User: A glutamate on a helix of AlpA, a DNA-binding transcriptional regulator from Comamonadaceae, faces this antibody Fv. What surrounds it?

Target: MKRKEEAQIKEDQPMPSPTMPRLLTLEQVLELTTISRSTWYRGVKARVYPQAVKISARRRAWREDQIARLVA

Starting Fv: VH: EVQLVESGGALVQPGRSLRLSCAASGFPFYFYVMHWVRQAPGKGLEWVSGIDKSGTPLGYADSVKGRFTISRDNAKNSLYLQVNSLRAEDTALYYCVKGKPIRIGPDQIGDVFSYWGQGTLVTVSS VL: DIVMTQFPLSLPVTPGEPASISCRSSQSLLNSDGYNLLDWYLQKPGQSPQLLIYLASNRFSGVPDRFSGSGSGTDFTLKISRVEAEDVGVYYCMQFVGGRTFGQGTRLEIK

The predicted pose of the binder on its target:
């Protein structure tokens, strides 16, 4: 019992950088889902598929964990 | 960007064992079906085995059943092939292969061999 | 237990001429949803194999449009409209209805 608590407590680390979930590019999403680009975006607009995370003004990505549930 | 690097091939005597490894990078490994394909010198291609995302083998070629075991470690982005009781006819270049998902029906996903590594050579000789 | 047979086994071609490679399976490769579970691969000298055609007729990304695949059921054909020197190698068909089985290969050579 005490060993597990000590391992958890002793995981003191410098302040971590904010951790983003792993992200997938559109091309990776289309490959994994086997869905066409146009169908994917229609589903995103209709809220059938997960919403994108904006990485910049012109770049979007999708959370790996959300895609994993979709293709499970 | 996608890389598959095989290792563990060696020159060994019949009856010995080897563990072949494939280090994957440049893609989200855990999502992909993976395969081993081999090619004897001067011969054609032979599918050896495949493994799904969850680590369940898809089957084995009859020539290797009971002797070879496919496995994966998704945390290490690695594919493995344990090759036991090696015979002269197992002499081959062993390729690590990434399976790209393709739709083959409304509820059916298959895969195609979209990326192949360079291979690792197993030579079984007395 | 699906046998894949390729014809011819050796195919010498003059550059600029067409080439045709046949692949026959011992069983239909058509699944219940109308897909032919048959792919074509090319292995150039000294290289790993590369995917050319999947599901009998779909060109893989980056494959020149001089390559085309056709056929259904048990009989399939890979055509090269005008052979180039870089097309030299061994062409394999592969079924994936049950397990995976390659044909014995067709060696394309420039004569």
């Amino acid at each position: 019992m005490k060993r597990k608590e000590e391992a958890q407590i002793k995981e003191d680390q410098p302040m971590p950088s904010p951790t983003m979930p792993r992200l997938l590019t559109l091309e990776q999403v289309l490959e994994l889902t086997t869905i066409s680009r146009s169908t994917w975006y229609r589903g995103v607009k209709a809220r059938v598929y997960p919403q994108a995370v904006k990485i910049s003004a012109r770049r979007r990505a999708w959370r790996e964990d959300q895609i994993a549930r979709l293709v499970a | 960007e996608v890389q598959l690097v095989e290792s563990g091939g060696a020159l060994v005597q019949p009856g010995r064992s080897l563990r072949l490894s494939c280090a994957a990078s440049g893609f989200p490994f855990y999502f992909y079906v993976m395969h081993w394909v081999r090619q004897a010198p001067g011969k054609g291609l032979e599918w050896v085995s495949g493994i799904d995302k969850s680590g369940t083998p898809l089957g084995y070629a009859d020539s290797v059943k009971g002797r070879f075991t496919i496995s994966r470690d998704n945390a290490k982005n690695s594919l493995y092939l344990q090759v036991n009781s090696l015979r002269a006819e197992d002499t081959a270049l062993y390729y690590c292969v990434k399976g790209k998902p393709i739709r083959i029906g409304p509820d059916q996903i298959g895969d195609v061999f979209s990326y192949w590594g360079q291979g690792t050579l197993v030579t079984v000789s007395s | 237990d699906i046998v894949m047979t390729q014809f011819p086994l050796s195919l010498p071609v003059t550059p600029g001429e067409p080439a045709s490679i046949s692949c026959r399976s011992s069983q239909s490769l058509l699944n219940s949803d109308g897909y032919n579970l048959l792919d074509w691969y090319l292995q150039k000298p000294g290289q790993s194999p590369q995917l050319l055609i999947y599901l009998a007729s779909n060109r893989f990304s980056g494959v020149p449009d001089r390559f085309s695949g056709s056929g259904s059921g048990t009989d399939f054909t890979l055509k090269i409209s005008r052979v180039e020197a870089e097309d030299v190698g061994v062409y394999y068909c592969m079924q994936f209805v049950g397990g995976r089985t390659f044909g014995q290969g067709t060696r394309l050579e420039i004569k």

Advisor: That is target Glu31, which forms a hydrogen bond with heavy Tyr32 and a salt bridge with heavy Lys98. Nearby, heavy Phe31 rests on a largely nonpolar patch that includes target Leu32 and Ala68. Numbering is sequential along each chain. All structures and binding effects here come from computational prediction, with none measured in a laboratory.

User: Does the heavy p.Ile109Thr variant bind less well than the starting Fv?

Advisor: No, it is predicted to bind about as well. Heavy Ile109, in CDR-H3, only grazes target Thr34, and the smaller threonine makes no lasting contact, so little seems to be lost. The starting Fv remains the working design.

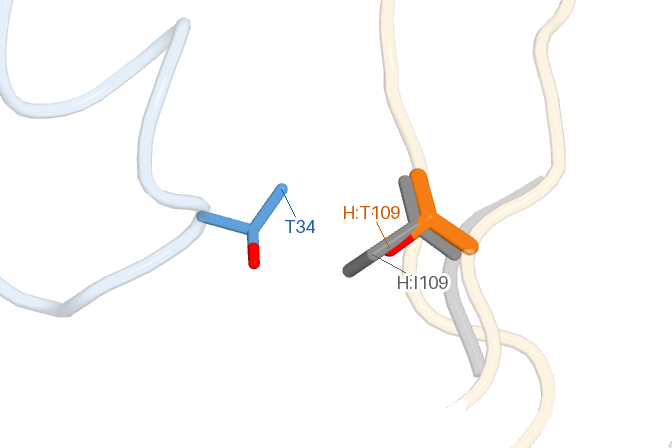
Heavy p.Ile109Thr beside target Thr34, with the old side chain gray, the new one orange and the target blue. These views use one predicted model apiece and draw its polar contacts as dashes; a bond that most other predictions lack is treated as absent in the text.

User: Does heavy p.Tyr30Arg represent an improvement in binding?

Advisor: Yes, a predicted improvement. In CDR-H1, tyrosine merely brushes target Ala68, whereas arginine lies against target Glu64 and forms a salt bridge with it. A long, positive side chain probably suits this acidic spot. Heavy Arg30 joins the working design.

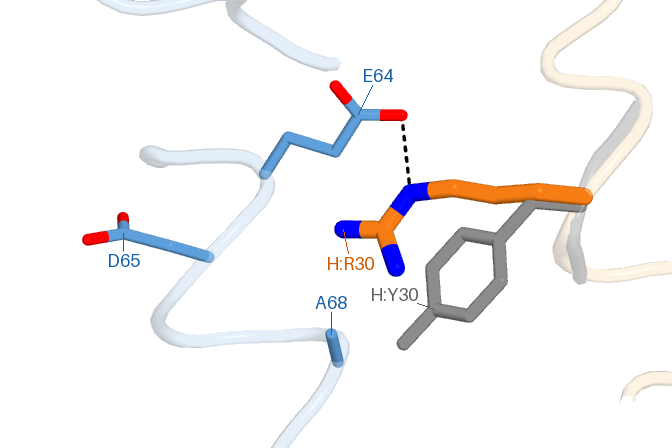
Heavy p.Tyr30Arg with target Glu64, Asp65 and Ala68, the old binder superimposed on the new pose.

User: Is heavy p.Tyr32Asp expected to increase affinity?

Advisor: No; a large decrease is expected. The CDR-H1 tyrosine hydrogen-bonds to target Glu31 and sits against both it and Leu32. With aspartate, the antibody cannot be placed reliably. Losing the ring and bringing a negative charge toward the glutamate may both contribute. Tyrosine stays.

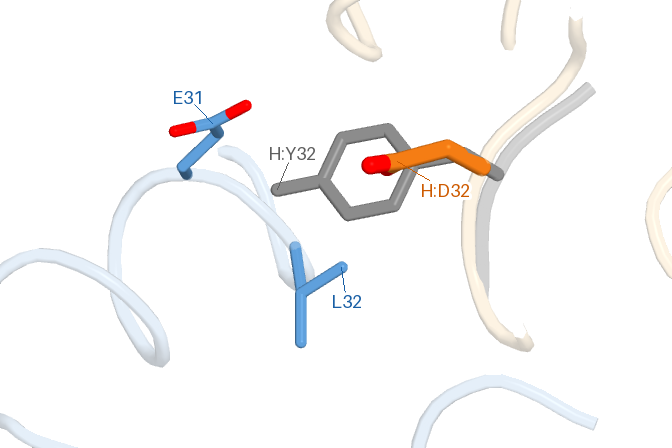
Heavy p.Tyr32Asp with target Glu31 and Leu32.

User: Would heavy p.Phe31Leu tighten or loosen the grip on the target?

Advisor: Tighten it, according to the prediction. This CDR-H1 phenylalanine contacts target Leu32, Glu64, Ile67, Ala68 and Val71, while leucine keeps only Leu32, Glu64 and Ala68. The contacts alone do not explain the gain, though a smaller hydrophobic side chain may fit more comfortably. Heavy Leu31 is carried forward.

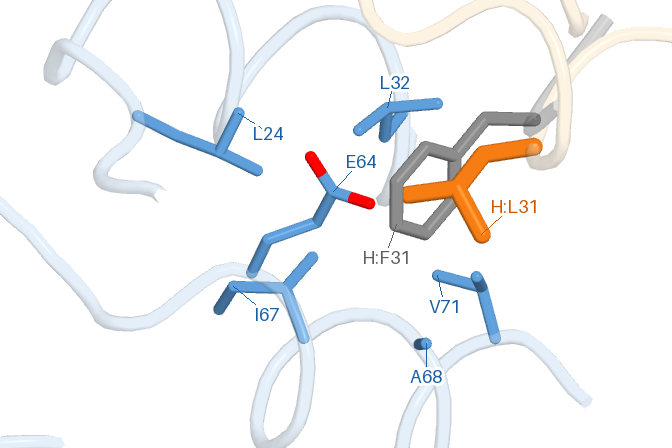
Heavy p.Phe31Leu with target Leu24, Leu32, Glu64, Ile67, Ala68 and Val71.

User: Verdict on p.Lys100Arg, p.Gln108Lys and p.Ser114Asp together, all in the heavy chain's CDR-H3?

Advisor: Beneficial, as modelled. Heavy Arg100 lies against target Glu31, as the lysine does, and adds a salt bridge. Heavy position 108 has no stable contact either way. Heavy Ser114 also has none, but its replacement puts a negative charge near target Glu31, which is normally unfavorable. The new bridge plausibly outweighs that, although no substitution is tested alone. All three enter the working design.

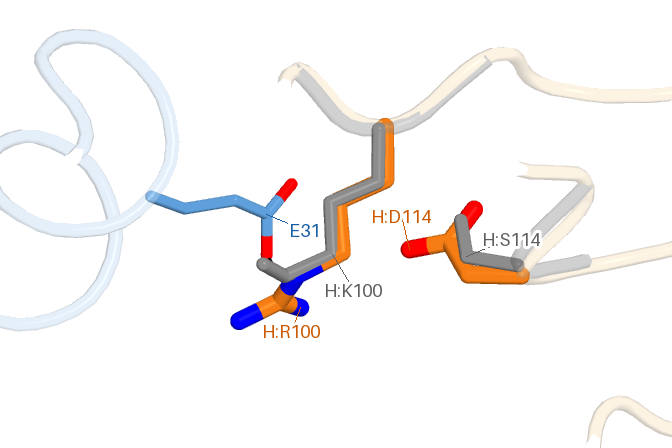
Heavy p.Lys100Arg and p.Ser114Asp with target Glu31.

User: How do heavy p.Arg30Ser, heavy p.Arg100Lys and light p.Leu30Val together look for binding?

Advisor: Poor; predicted binding deteriorates. Heavy Ser30 hardly reaches target Glu64, and heavy Lys100 still leans on target Glu31, but neither keeps its predecessor's salt bridge. Light position 30, in CDR-L1, makes no consistent contact before or after. The lost bridges are the likely cause, though their shares cannot be separated. The working design is unchanged.

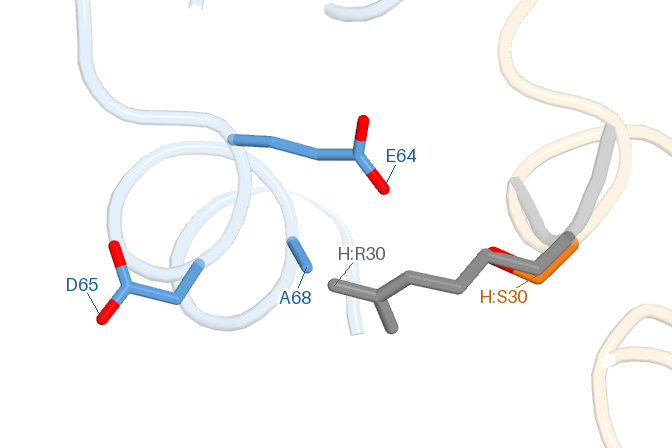
Heavy p.Arg30Ser with target Glu64, Asp65 and Ala68.

User: Does the heavy p.Leu31Asn variant bind less well than the working design?

Advisor: Yes, far less well in the prediction. In the working design, leucine nestles against target Leu32 and Ala68; with asparagine, no dependable binding arrangement emerges. The two side chains are similar in size, which suggests that the polar amide is what this greasy patch tolerates poorly. Leucine stays.

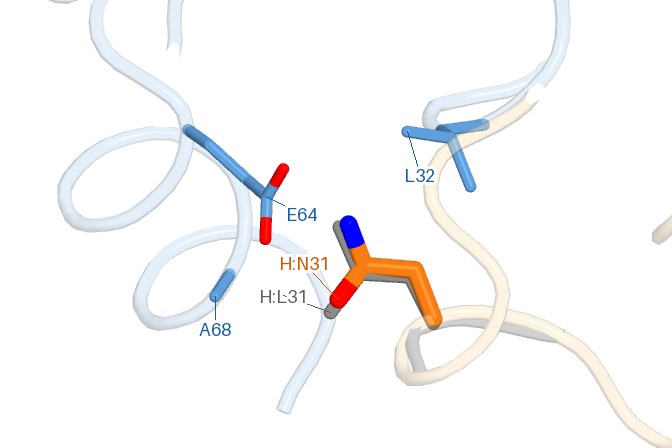
Heavy p.Leu31Asn overlaid on the earlier design's pose, with target Leu32, Glu64 and Ala68.

User: Is the heavy p.Asp107Gly variant an improvement?

Advisor: No; computed binding is neither better nor worse. Neither residue at this CDR-H3 position steadily engages the target, which may be why removing a charged side chain matters so little. The substitution is not kept.

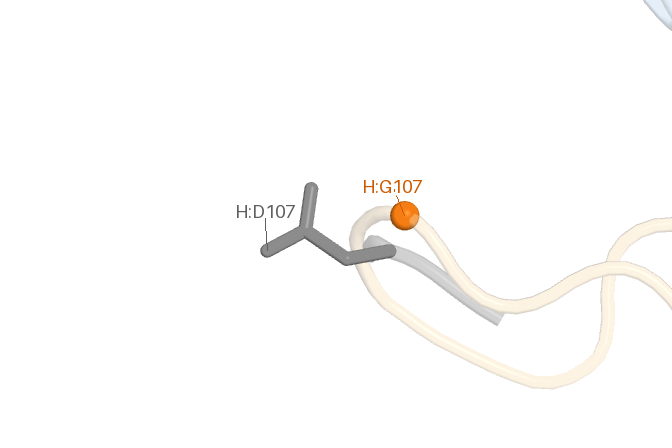
Heavy p.Asp107Gly, with no target residue near enough to draw.

User: Is heavy p.Pro101His expected to raise affinity?

Advisor: No; a steep drop is expected. The CDR-H3 proline lightly touches target Glu31, Leu32 and Thr34. Histidine gains a hydrogen bond to the backbone of target Leu32, and heavy Arg103 gains one to the backbone of target Thr33. Those additions do not account for the drop; perhaps proline's rigid ring holds the loop in a useful shape. Proline is retained.

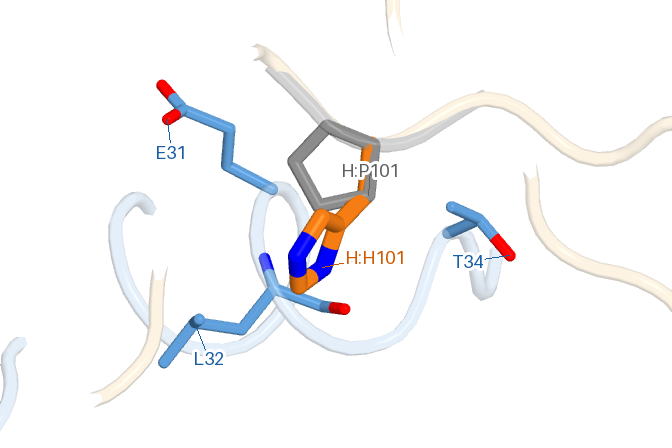
Heavy p.Pro101His with target Glu31, Leu32 and Thr34.

User: Would heavy p.Leu31Ser tighten or loosen the grip?

Advisor: Loosen it greatly, the prediction says. Leucine covers target Leu32 and Ala68, whereas the serine variant yields no trustworthy complex. Serine is small and polar, so this result, like that for asparagine, points to a need for hydrophobic packing here. The working design keeps leucine.

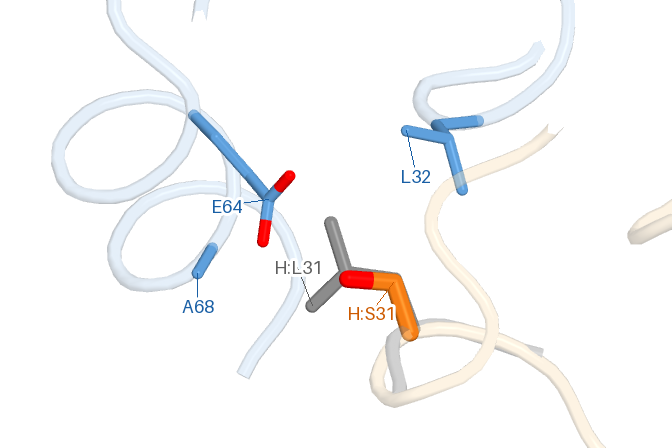
Heavy p.Leu31Ser overlaid on the earlier design's pose, with target Leu32, Glu64 and Ala68.

User: Verdict on combining heavy p.Gly26Ser, p.Phe27Val and p.Arg103Leu?

Advisor: Predicted to be strongly detrimental. Heavy Gly26 and Phe27, in CDR-H1, skim target Gln28, while heavy Arg103, in CDR-H3, hydrogen-bonds to target Thr34. The variant's placement is too uncertain to assign contacts. Leucine's side chain cannot form that bond, and losing the phenylalanine could reshape CDR-H1, but neither explanation is isolated. None is adopted.

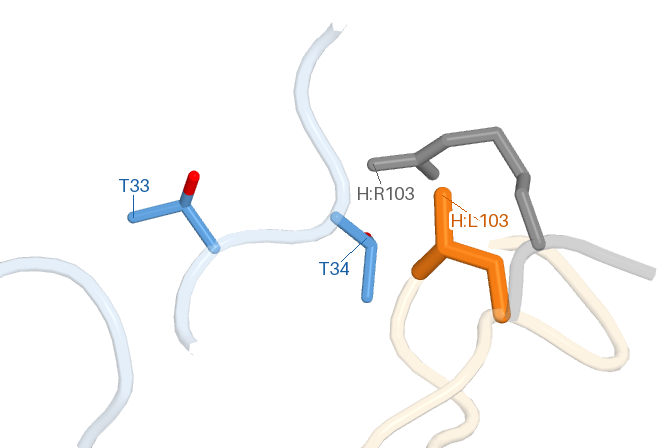
Heavy p.Arg103Leu with target Thr33 and Thr34.

User: How does the variant with heavy p.Gly26Tyr, p.Arg30Asn and p.Asp114His look?

Advisor: Very poor; modelled binding falls sharply. Heavy Tyr26 only skims target Gln28, as glycine does. Heavy His114 removes the negative charge near target Glu31 and makes slight contact there. Heavy Asn30 just grazes target Glu64, giving up the salt bridge. That loss is a plausible contributor, though the other substitutions may share the blame. The working design stands.

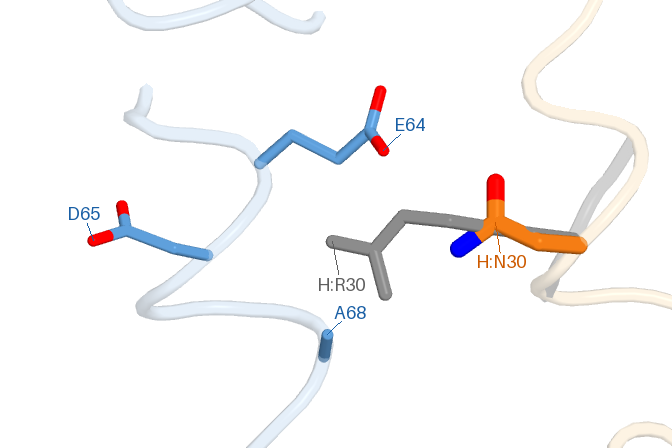
Heavy p.Arg30Asn with target Glu64, Asp65 and Ala68.

User: Does the heavy p.Ile102Val variant bind less well than the working design?

Advisor: No, about equally well by prediction. Both side chains at this CDR-H3 position brush target Thr34, so trimming one carbon apparently changes little at the edge of the interface. Isoleucine remains.

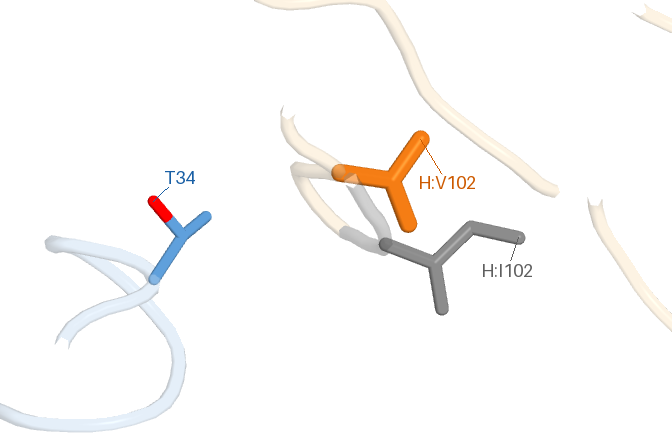
Heavy p.Ile102Val with target Thr34.

User: Do heavy p.Leu31Tyr, p.Lys53Gln and p.Ile109Arg together improve binding?

Advisor: No, a large regression is predicted. Heavy Tyr31 keeps leucine's contacts with target Leu32 and Ala68, and also presses against and hydrogen-bonds to target Glu64. Heavy Arg109 trades a faint contact with target Thr34 for a hydrogen bond to the Thr33 backbone, and heavy Arg103 gains one to the target Thr34 backbone.

However, heavy Gln53, in CDR-H2, loses lysine's hydrogen bond to the backbone of target Val71, and heavy Arg30 loses its salt bridge with target Glu64. Tyrosine may compete for that glutamate, but the combination leaves the cause open. All three are set aside.

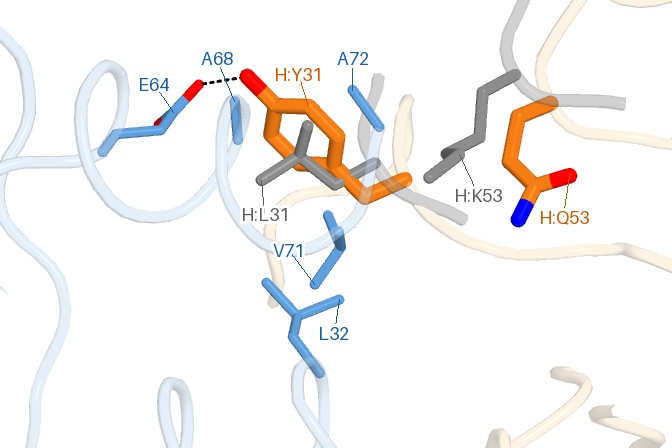
Heavy p.Leu31Tyr and p.Lys53Gln with target Leu32, Glu64, Ala68, Val71 and Ala72.

User: Is heavy p.Gly26Thr expected to increase affinity?

Advisor: No; essentially no change is expected. Threonine, like glycine, has only a glancing contact with target Gln28. There seems to be room for a small side chain but little for it to gain, and glycine stays.

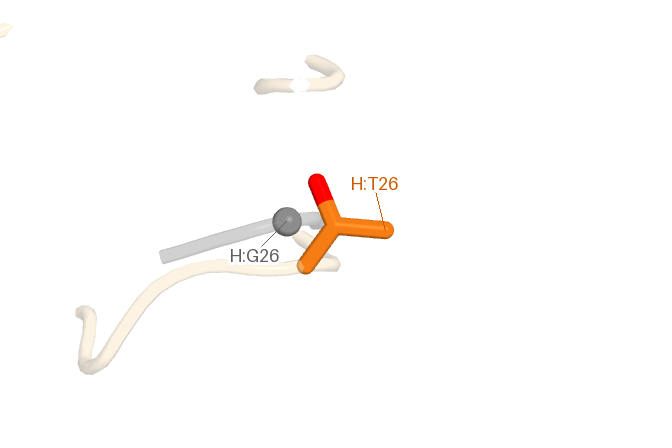
Heavy p.Gly26Thr, with no target residue close enough to be shown.

User: Which design comes out best, and what does this target want from a binder?

Advisor: The best carries heavy p.Tyr30Arg, p.Phe31Leu, p.Lys100Arg, p.Gln108Lys and p.Ser114Asp, with the light chain unchanged. It is predicted to bind far better than the starting Fv, with a confidently modelled interface.

Final Fv: VH: EVQLVESGGALVQPGRSLRLSCAASGFPFRLYVMHWVRQAPGKGLEWVSGIDKSGTPLGYADSVKGRFTISRDNAKNSLYLQVNSLRAEDTALYYCVKGRPIRIGPDKIGDVFDYWGQGTLVTVSS VL: DIVMTQFPLSLPVTPGEPASISCRSSQSLLNSDGYNLLDWYLQKPGQSPQLLIYLASNRFSGVPDRFSGSGSGTDFTLKISRVEAEDVGVYYCMQFVGGRTFGQGTRLEIK

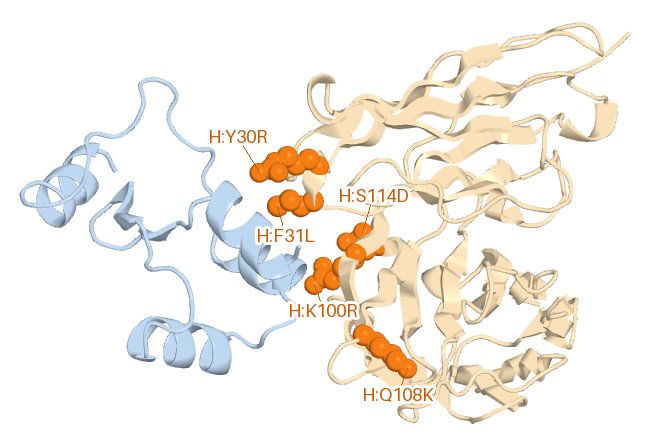
The final complex, with the target pale blue, the binder pale orange and side chains that differ from the start as orange spheres.

Advisor: The predictions favor positive charges facing the target's glutamates: heavy Arg30 at Glu64, and heavy Lys98 and Arg100 at Glu31, although the evidence for Arg100 comes from combined substitutions. They also favor a hydrophobic side chain at heavy position 31 against target Leu32 and Ala68, with leucine ahead of phenylalanine, and heavy Tyr32 for both packing and hydrogen bonding. Heavy Pro28 rests on target Leu24, while heavy Lys53 and Arg103 hydrogen-bond to target Val71 and Thr34 respectively; their individual importance is untested.

The predictions disfavor small polar residues at heavy position 31, aspartate at heavy 32, histidine in place of heavy Pro101, and combinations that break the salt bridge to target Glu64. Modest changes at the fringe make little difference, and new hydrogen bonds alone do not ensure better predicted binding.